# Fitting a nanobody to a phosphatase domain surface

A protein surface that mixes greasy side chains, acidic groups and exposed backbone poses a chemical problem: a binder must cover the nonpolar parts while replacing the water that the polar parts give up. Here the surface belongs to a phosphotyrosine protein phosphatase I domain-containing protein, and the binder is a nanobody. All structures and effects on binding are computed, and none is measured.

Target sequence: MNKTTKLPTALFVCVHNAGRSQMAEAFFNRLAKGKANALSAGTAPADAIDPTMVEAMREVGIDISGNKPKALTPDMVGQADVVVTMGCGAEGVCPATFVETEEWGLADPRGKPLPEVRTIRDEIRARVVELLNKVEHGNRSTR

Starting nanobody: DVQLQASGGGSVQAGGSLRLSCVASQNIDDFYALGWYRQVPGSQRERVALILDGRTYYAGSVEGRFTISRDNAKNSIYLQMNNLKPEDSAVYYCRAKYEGSYWGQGTQVTVSS

Numbering runs sequentially along each chain, without an antibody scheme. The nanobody's CDR loops and framework meet a site that includes target Val77, Phe98 and Val99 and the acidic Asp75 and Glu100. Each step makes replacements in the working design, the best nanobody so far, and is compared with it.

## Step 1: p.Asp53Glu

Q: What happens when this CDR2 acid grows by one carbon?

A: The result is a predicted gain. Binder Asp53 only grazes target Pro74, whereas Glu53 packs against it, probably helped by the extra reach. Binder Ala33 also comes to rest on target Phe98. Glu53 joins the working design.

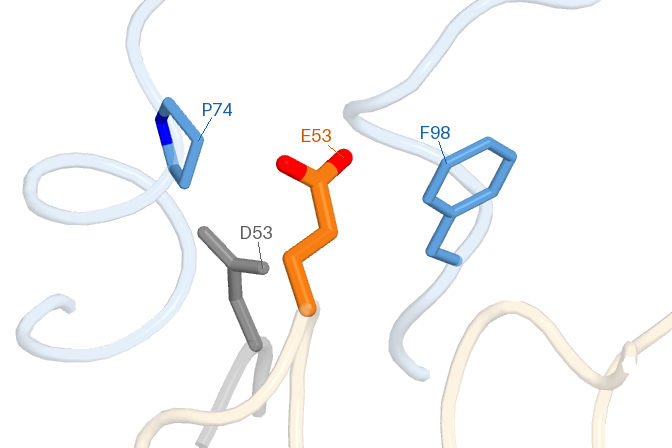
Close-up of p.Asp53Glu with target Pro74 and Phe98, showing the old side chain in gray, the new in orange and target residues in blue. In every panel, a dashed line is a polar contact in that particular model; the description keeps to bonds found in a majority of the models.

## Step 2: p.Lys97Thr

Q: How does threonine compare with lysine in CDR3?

A: It brings a predicted gain. Both residues pack against target Phe98, but binder Thr97 adds a hydrogen bond to its backbone, which a short polar side chain may be well placed to reach. In the framework, binder Arg45 gains a salt bridge to target Glu100. Thr97 is carried forward.

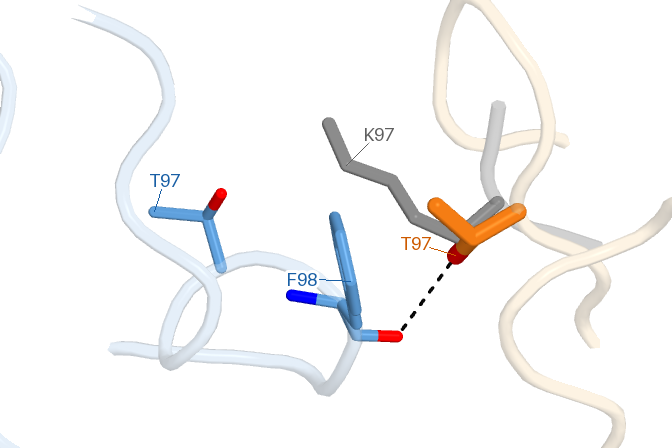
The p.Lys97Thr replacement beside target Thr97 and Phe98.

## Step 3: p.Ala33Gly

Q: What does removing a methyl group from CDR1 do?

A: A large predicted loss follows. Binder Ala33 lies against target Phe98, and the glycine variant has no reliable placement on the target. Glycine may both give up that contact and loosen the loop. Ala33 stays.

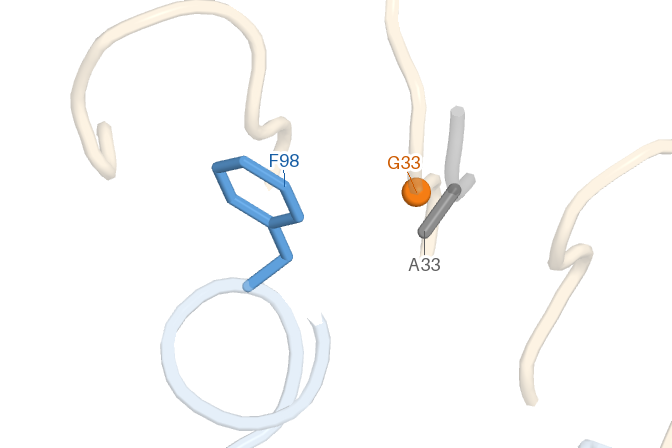
The site of p.Ala33Gly, with target Phe98.

## Step 4: p.Glu53Met

Q: How does an uncharged side chain of similar length fare here in CDR2?

A: Methionine gives a large predicted loss. The complex becomes too uncertain to show what replaces the contact between binder Glu53 and target Pro74. Methionine ought to suit a proline ring, so packing alone does not explain this. Glu53 remains.

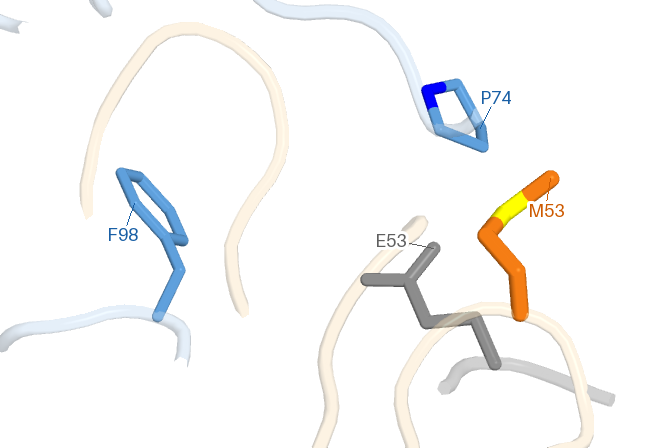
Target Pro74 and Phe98 near p.Glu53Met.

## Step 5: p.Tyr32Ile

Q: What comes of trading a CDR1 aromatic ring for a branched side chain?

A: The predicted loss is large. Binder Tyr32 rests on target Phe98, while the isoleucine variant lacks a dependable binding position. Isoleucine can also pack against a ring, so the cause is unclear. The working design is unchanged.

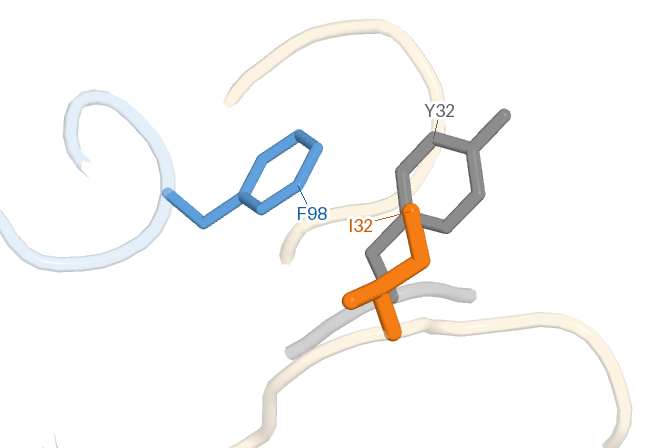
A view of p.Tyr32Ile and target Phe98.

## Step 6: p.Tyr57Asn

Q: How does a small amide perform in place of this CDR2 tyrosine?

A: It produces a large predicted loss, leaving the complex poorly defined. Binder Tyr57 hydrogen-bonds to target Asp75 and lies across Asp75, Gly78 and Gln79. Asparagine can form hydrogen bonds but probably lacks the reach and breadth to do both jobs. Tyr57 is retained.

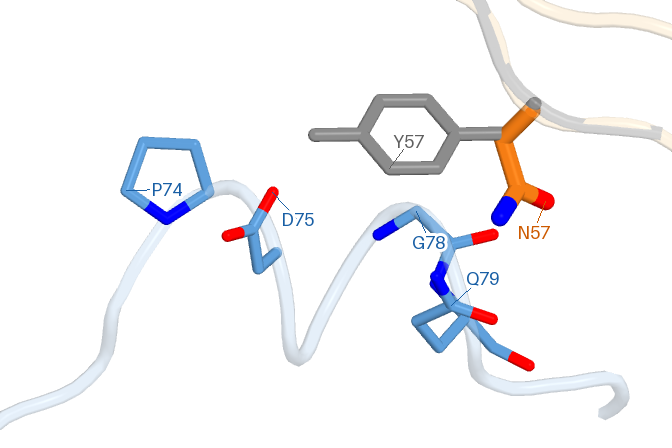
The p.Tyr57Asn variant laid onto the earlier design's pose, with target Pro74, Asp75, Gly78 and Gln79.

## Step 7: p.Leu52Asn + p.Tyr57Lys

Q: What if CDR2 takes an amide and a positive charge together?

A: The pair causes a large predicted loss, with no credible placement. Binder Leu52 touches target Pro74, Val77 and Phe98, a nonpolar cluster that probably suits asparagine poorly. Lys57 could in principle pair with target Asp75, but lacks tyrosine's flat face. Either may be responsible, and neither is kept.

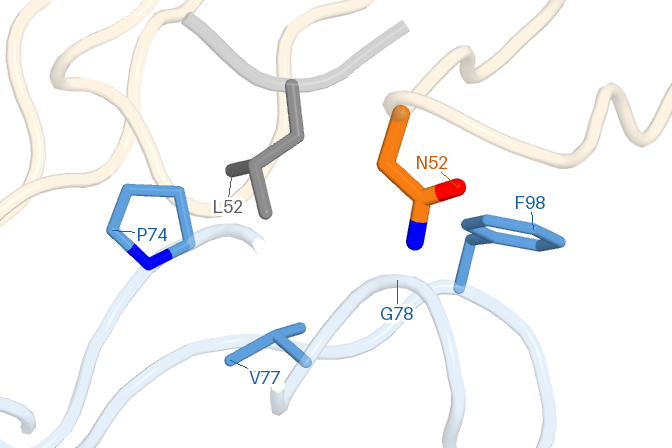
The p.Leu52Asn replacement among target Pro74, Val77, Gly78 and Phe98.

## Step 8: p.Ala33Trp + p.Leu52Ile

Q: What follows from a bulky CDR1 residue and a leucine isomer in CDR2?

A: Together they give a large predicted loss. Binder Ala33 and Leu52 both touch target Phe98, and the variant finds no clear fit. Tryptophan may crowd the ring, or isoleucine's earlier branch may disturb packing. Both are discarded.

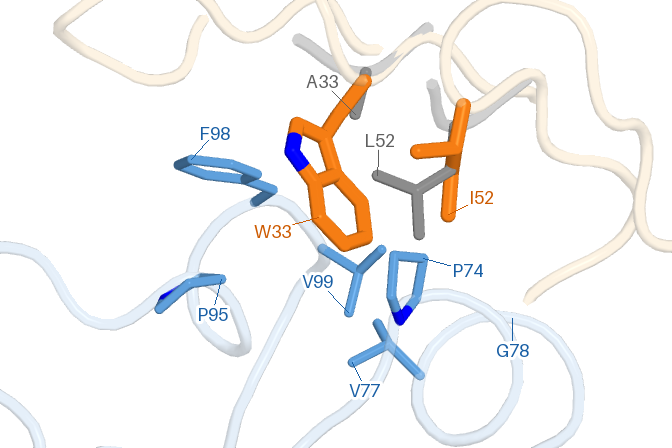
The p.Ala33Trp + p.Leu52Ile variant overlaid on the earlier pose, near target Pro74, Val77, Phe98 and Val99.

## Step 9: p.Leu52Thr

Q: What is the effect of threonine alone at this CDR2 position?

A: The effect is a large predicted loss, and the binding position becomes uncertain. Shorter and more polar, threonine probably cannot span target Pro74, Val77 and Phe98 as leucine does. This single replacement shows that binder position 52 matters in its own right. Leu52 stays.

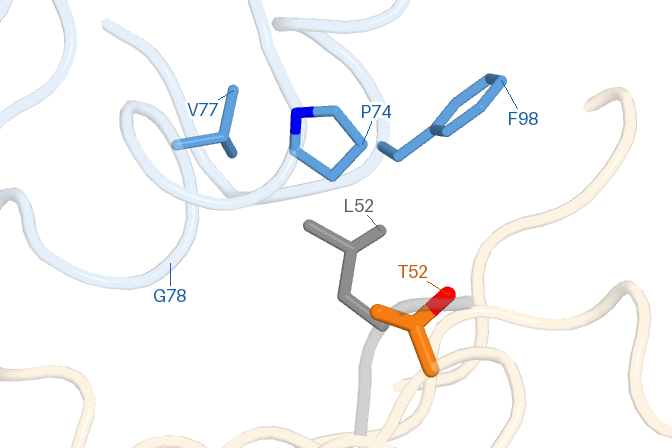
The p.Leu52Thr variant on the earlier pose, with target Pro74, Val77, Gly78 and Phe98.

## Step 10: p.Leu52Asn + p.Thr97Arg

Q: How does asparagine in CDR2 combine with arginine in CDR3?

A: A large predicted loss results, without a trustworthy complex. The pair alters both binder Leu52's nonpolar contacts and the residue that hydrogen-bonds to the backbone of target Phe98. This step cannot separate the two effects, and the working design stands.

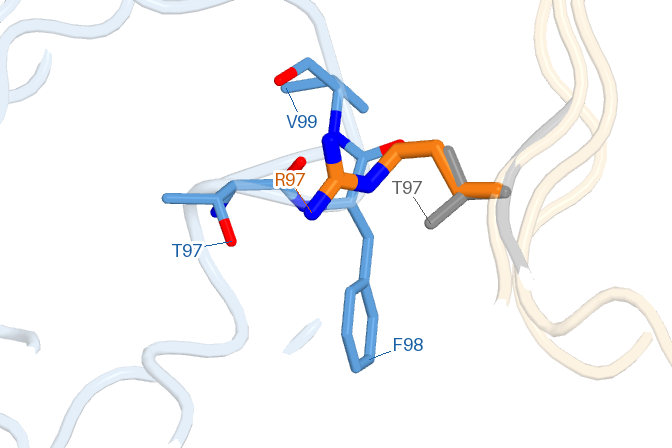
The p.Thr97Arg replacement superimposed on the earlier pose, beside target Thr97, Phe98 and Val99.

## Step 11: p.Leu52Phe + p.Thr97Ser

Q: What if the CDR2 residue grows while the CDR3 residue shrinks?

A: This is a large predicted loss, with no settled placement. Phenylalanine may be too bulky for leucine's space beside target Pro74 and Val77. Serine keeps a hydroxyl but drops a methyl that may help cover target Phe98. Neither is isolated, and neither is adopted.

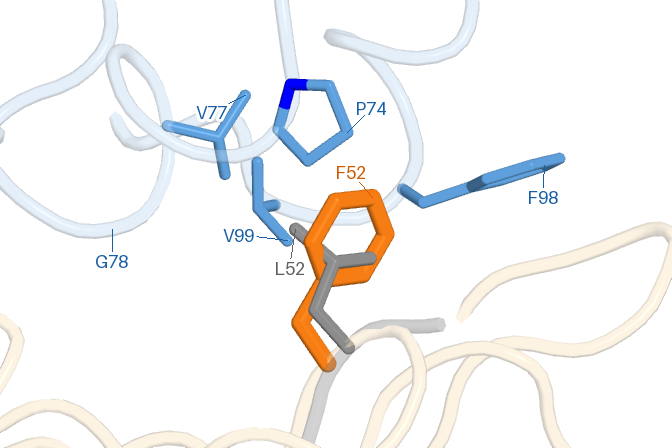
Target Pro74, Val77, Gly78, Phe98 and Val99 around p.Leu52Phe.

## Step 12: p.Thr97Arg

Q: What does arginine in CDR3 do by itself?

A: It gives a predicted loss, though a less severe one. Binder Arg97 still packs on target Phe98, but trades the hydrogen bond to that residue's backbone for bonds to the backbone and side chain of target Thr97. Binder Arg47 gains contact with target Val99, while binder Arg95 loses its packing on target Glu100.

Where a hydrogen bond lands may matter more than having extra ones. Because this complex remains defined, Asn52 probably contributed to the larger loss in step 10. The working design keeps threonine.

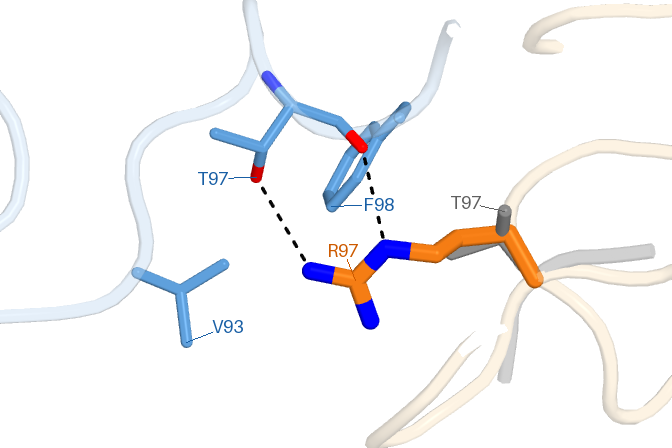
The p.Thr97Arg replacement with target Val93, Thr97 and Phe98.

## Step 13: p.Leu52Ile + p.Tyr57Phe

Q: How do two conservative CDR2 replacements fare?

A: They lead to a large predicted loss and an unresolved fit. Phe57 lacks the hydroxyl that tyrosine can offer target Asp75, and Ile52 presents a different shape to target Pro74, Val77 and Phe98. Either change could account for it, and both are dropped.

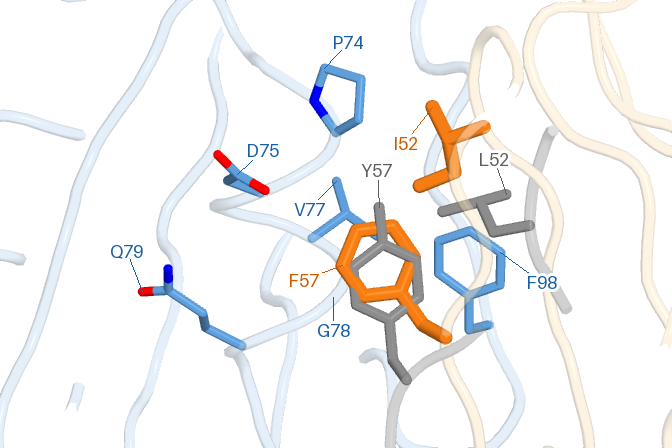
The p.Leu52Ile + p.Tyr57Phe pair with target Pro74, Asp75, Val77, Gly78, Gln79 and Phe98.

## Step 14: p.Tyr32Leu + p.Tyr57Ile

Q: What happens when tyrosines in CDR1 and CDR2 both become aliphatic?

A: The outcome is a large predicted loss, with no convincing placement. Leu32 changes the surface offered to target Phe98, and Ile57 has no side-chain donor for target Asp75. Step 6 makes binder position 57 a suspect, without clearing position 32. Both tyrosines remain.

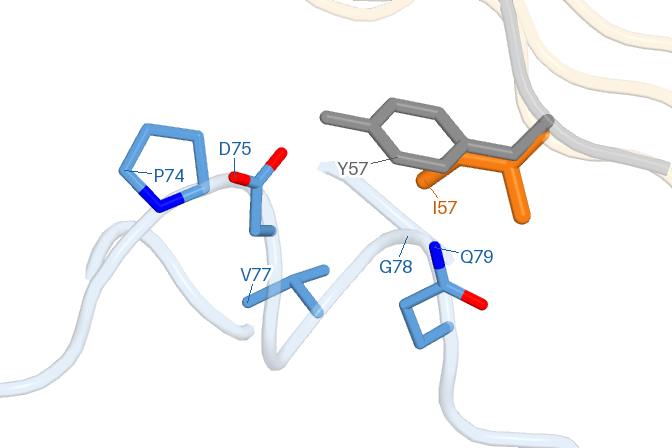
The p.Tyr57Ile replacement laid onto the earlier pose, with target Pro74, Asp75, Val77, Gly78 and Gln79.

## Step 15: p.Tyr32Ile + p.Ser101Ala

Q: How does isoleucine in CDR1 behave alongside alanine in CDR3?

A: The combination yields a predicted gain. Binder Ile32 packs on target Phe98, as tyrosine did. Binder Ser101 only brushes target Thr97, and Ala101 makes no consistent target contact.

Ile32 alone gave a large predicted loss in step 5, so Ala101 makes the difference in this pairing, although it is never tried alone. The contacts do not explain why; a change in CDR3 shape is one possibility. Both enter the working design.

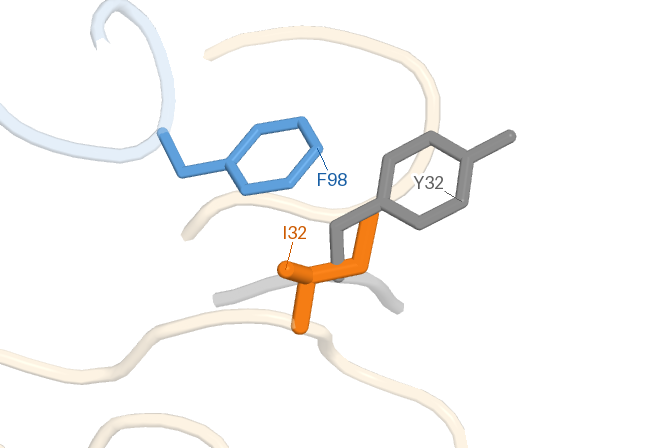
The p.Tyr32Ile replacement next to target Phe98.

## Step 16: p.Glu53Asp + p.Thr97Lys

Q: What if these CDR2 and CDR3 positions return to their starting residues?

A: Reversal brings a large predicted loss, and the complex is no longer well defined. It removes the residues that supply packing on target Pro74 and a hydrogen bond to the backbone of target Phe98. That agrees with steps 1 and 2, though the shares are unknown. Binder Glu53 and Thr97 stay.

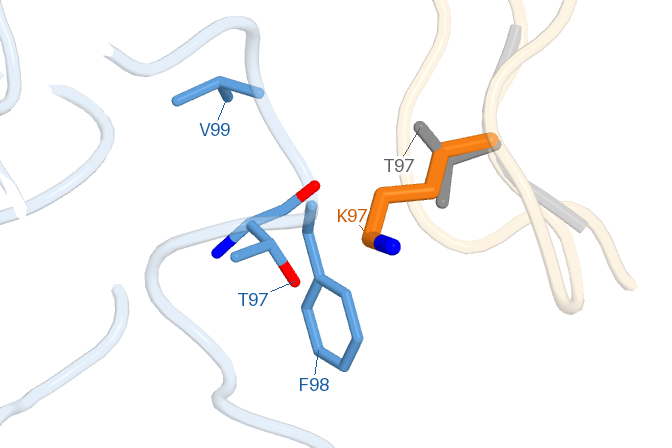
The p.Thr97Lys replacement on the earlier pose, near target Thr97, Phe98 and Val99.

## Step 17: p.Ala33Asn + p.Tyr57Glu

Q: What do an amide in CDR1 and an acid in CDR2 do together?

A: They incur a large predicted loss, with no reliable fit. Asn33 puts a polar group where alanine meets target Phe98, and Glu57 may repel target Asp75, tyrosine's hydrogen-bond partner. Both explanations are plausible, and the working design is unchanged.

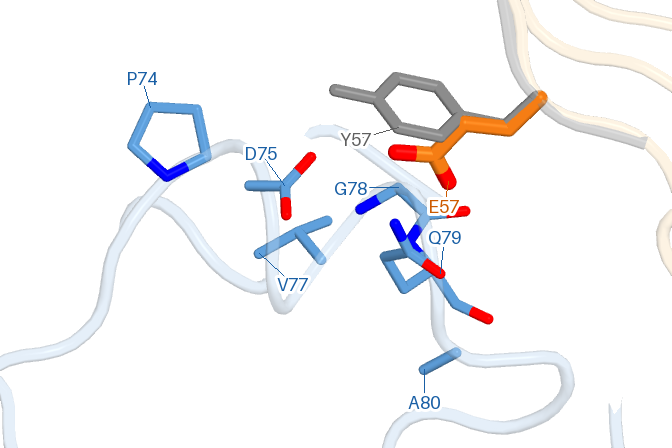
The p.Tyr57Glu replacement overlaid on the earlier pose, with target Asp75, Gly78, Gln79 and their neighbors.

## Step 18: p.Leu52Ser

Q: How does serine compare with leucine in CDR2?

A: Serine gives a large predicted loss and leaves the placement in doubt. Binder Leu52 now packs on target Pro74 and Val77, which a small polar side chain probably cannot cover, echoing step 9. Leu52 is kept.

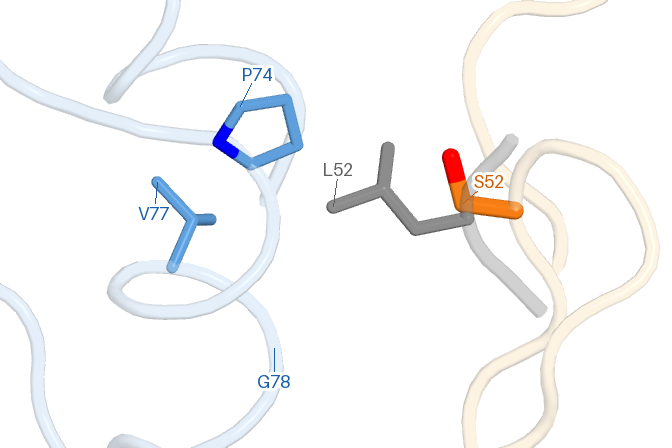
The p.Leu52Ser variant on the earlier pose, with target Pro74, Val77 and Gly78.

## What this target wants from a binder

The best design comes from step 15 and carries p.Tyr32Ile + p.Asp53Glu + p.Lys97Thr + p.Ser101Ala. It shows a large predicted gain over the start, with a confidently modelled interface.

Final nanobody: DVQLQASGGGSVQAGGSLRLSCVASQNIDDFIALGWYRQVPGSQRERVALILEGRTYYAGSVEGRFTISRDNAKNSIYLQMNNLKPEDSAVYYCRATYEGAYWGQGTQVTVSS

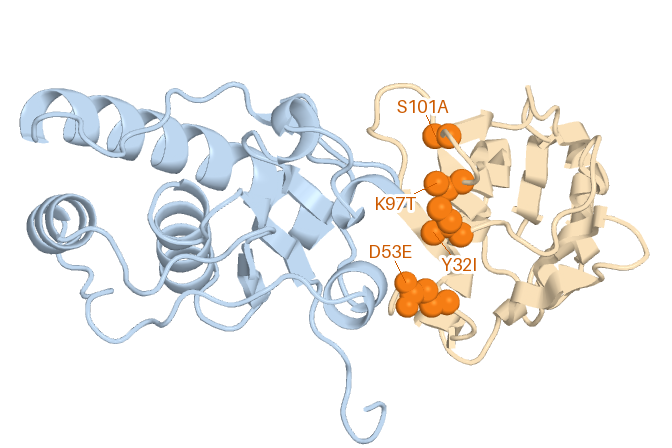
The whole final complex, with the target in pale blue, the binder in pale orange and side chains that differ from the start as orange spheres.

Along the target's helical patch, the predictions favor binder Leu52 against Pro74 and Val77, Glu53 reaching Pro74, and Tyr57 providing both a broad ring and a hydrogen bond to Asp75. Around target Phe98, they favor a small Ala33, a compact Thr97 that bonds to the backbone, and Ile32 when accompanied by Ala101.

Other binder contacts persist but are never varied. Arg47 and Arg95 hydrogen-bond to target backbone, Arg55 pairs with target Asp75, and Leu50 covers target Val99. Tyr37, Arg45 and Trp103 gather around target Glu100, while Gln44 meets target Lys134.

The predictions argue against small polar residues at binder position 52, glycine at 33, methionine at 53, asparagine at 57 and long cationic residues at 97. Every variant that replaces Leu52 or Tyr57 suffers a large predicted loss, though many carry a second replacement. They favor preserving those two side chains and judging other changes in combination.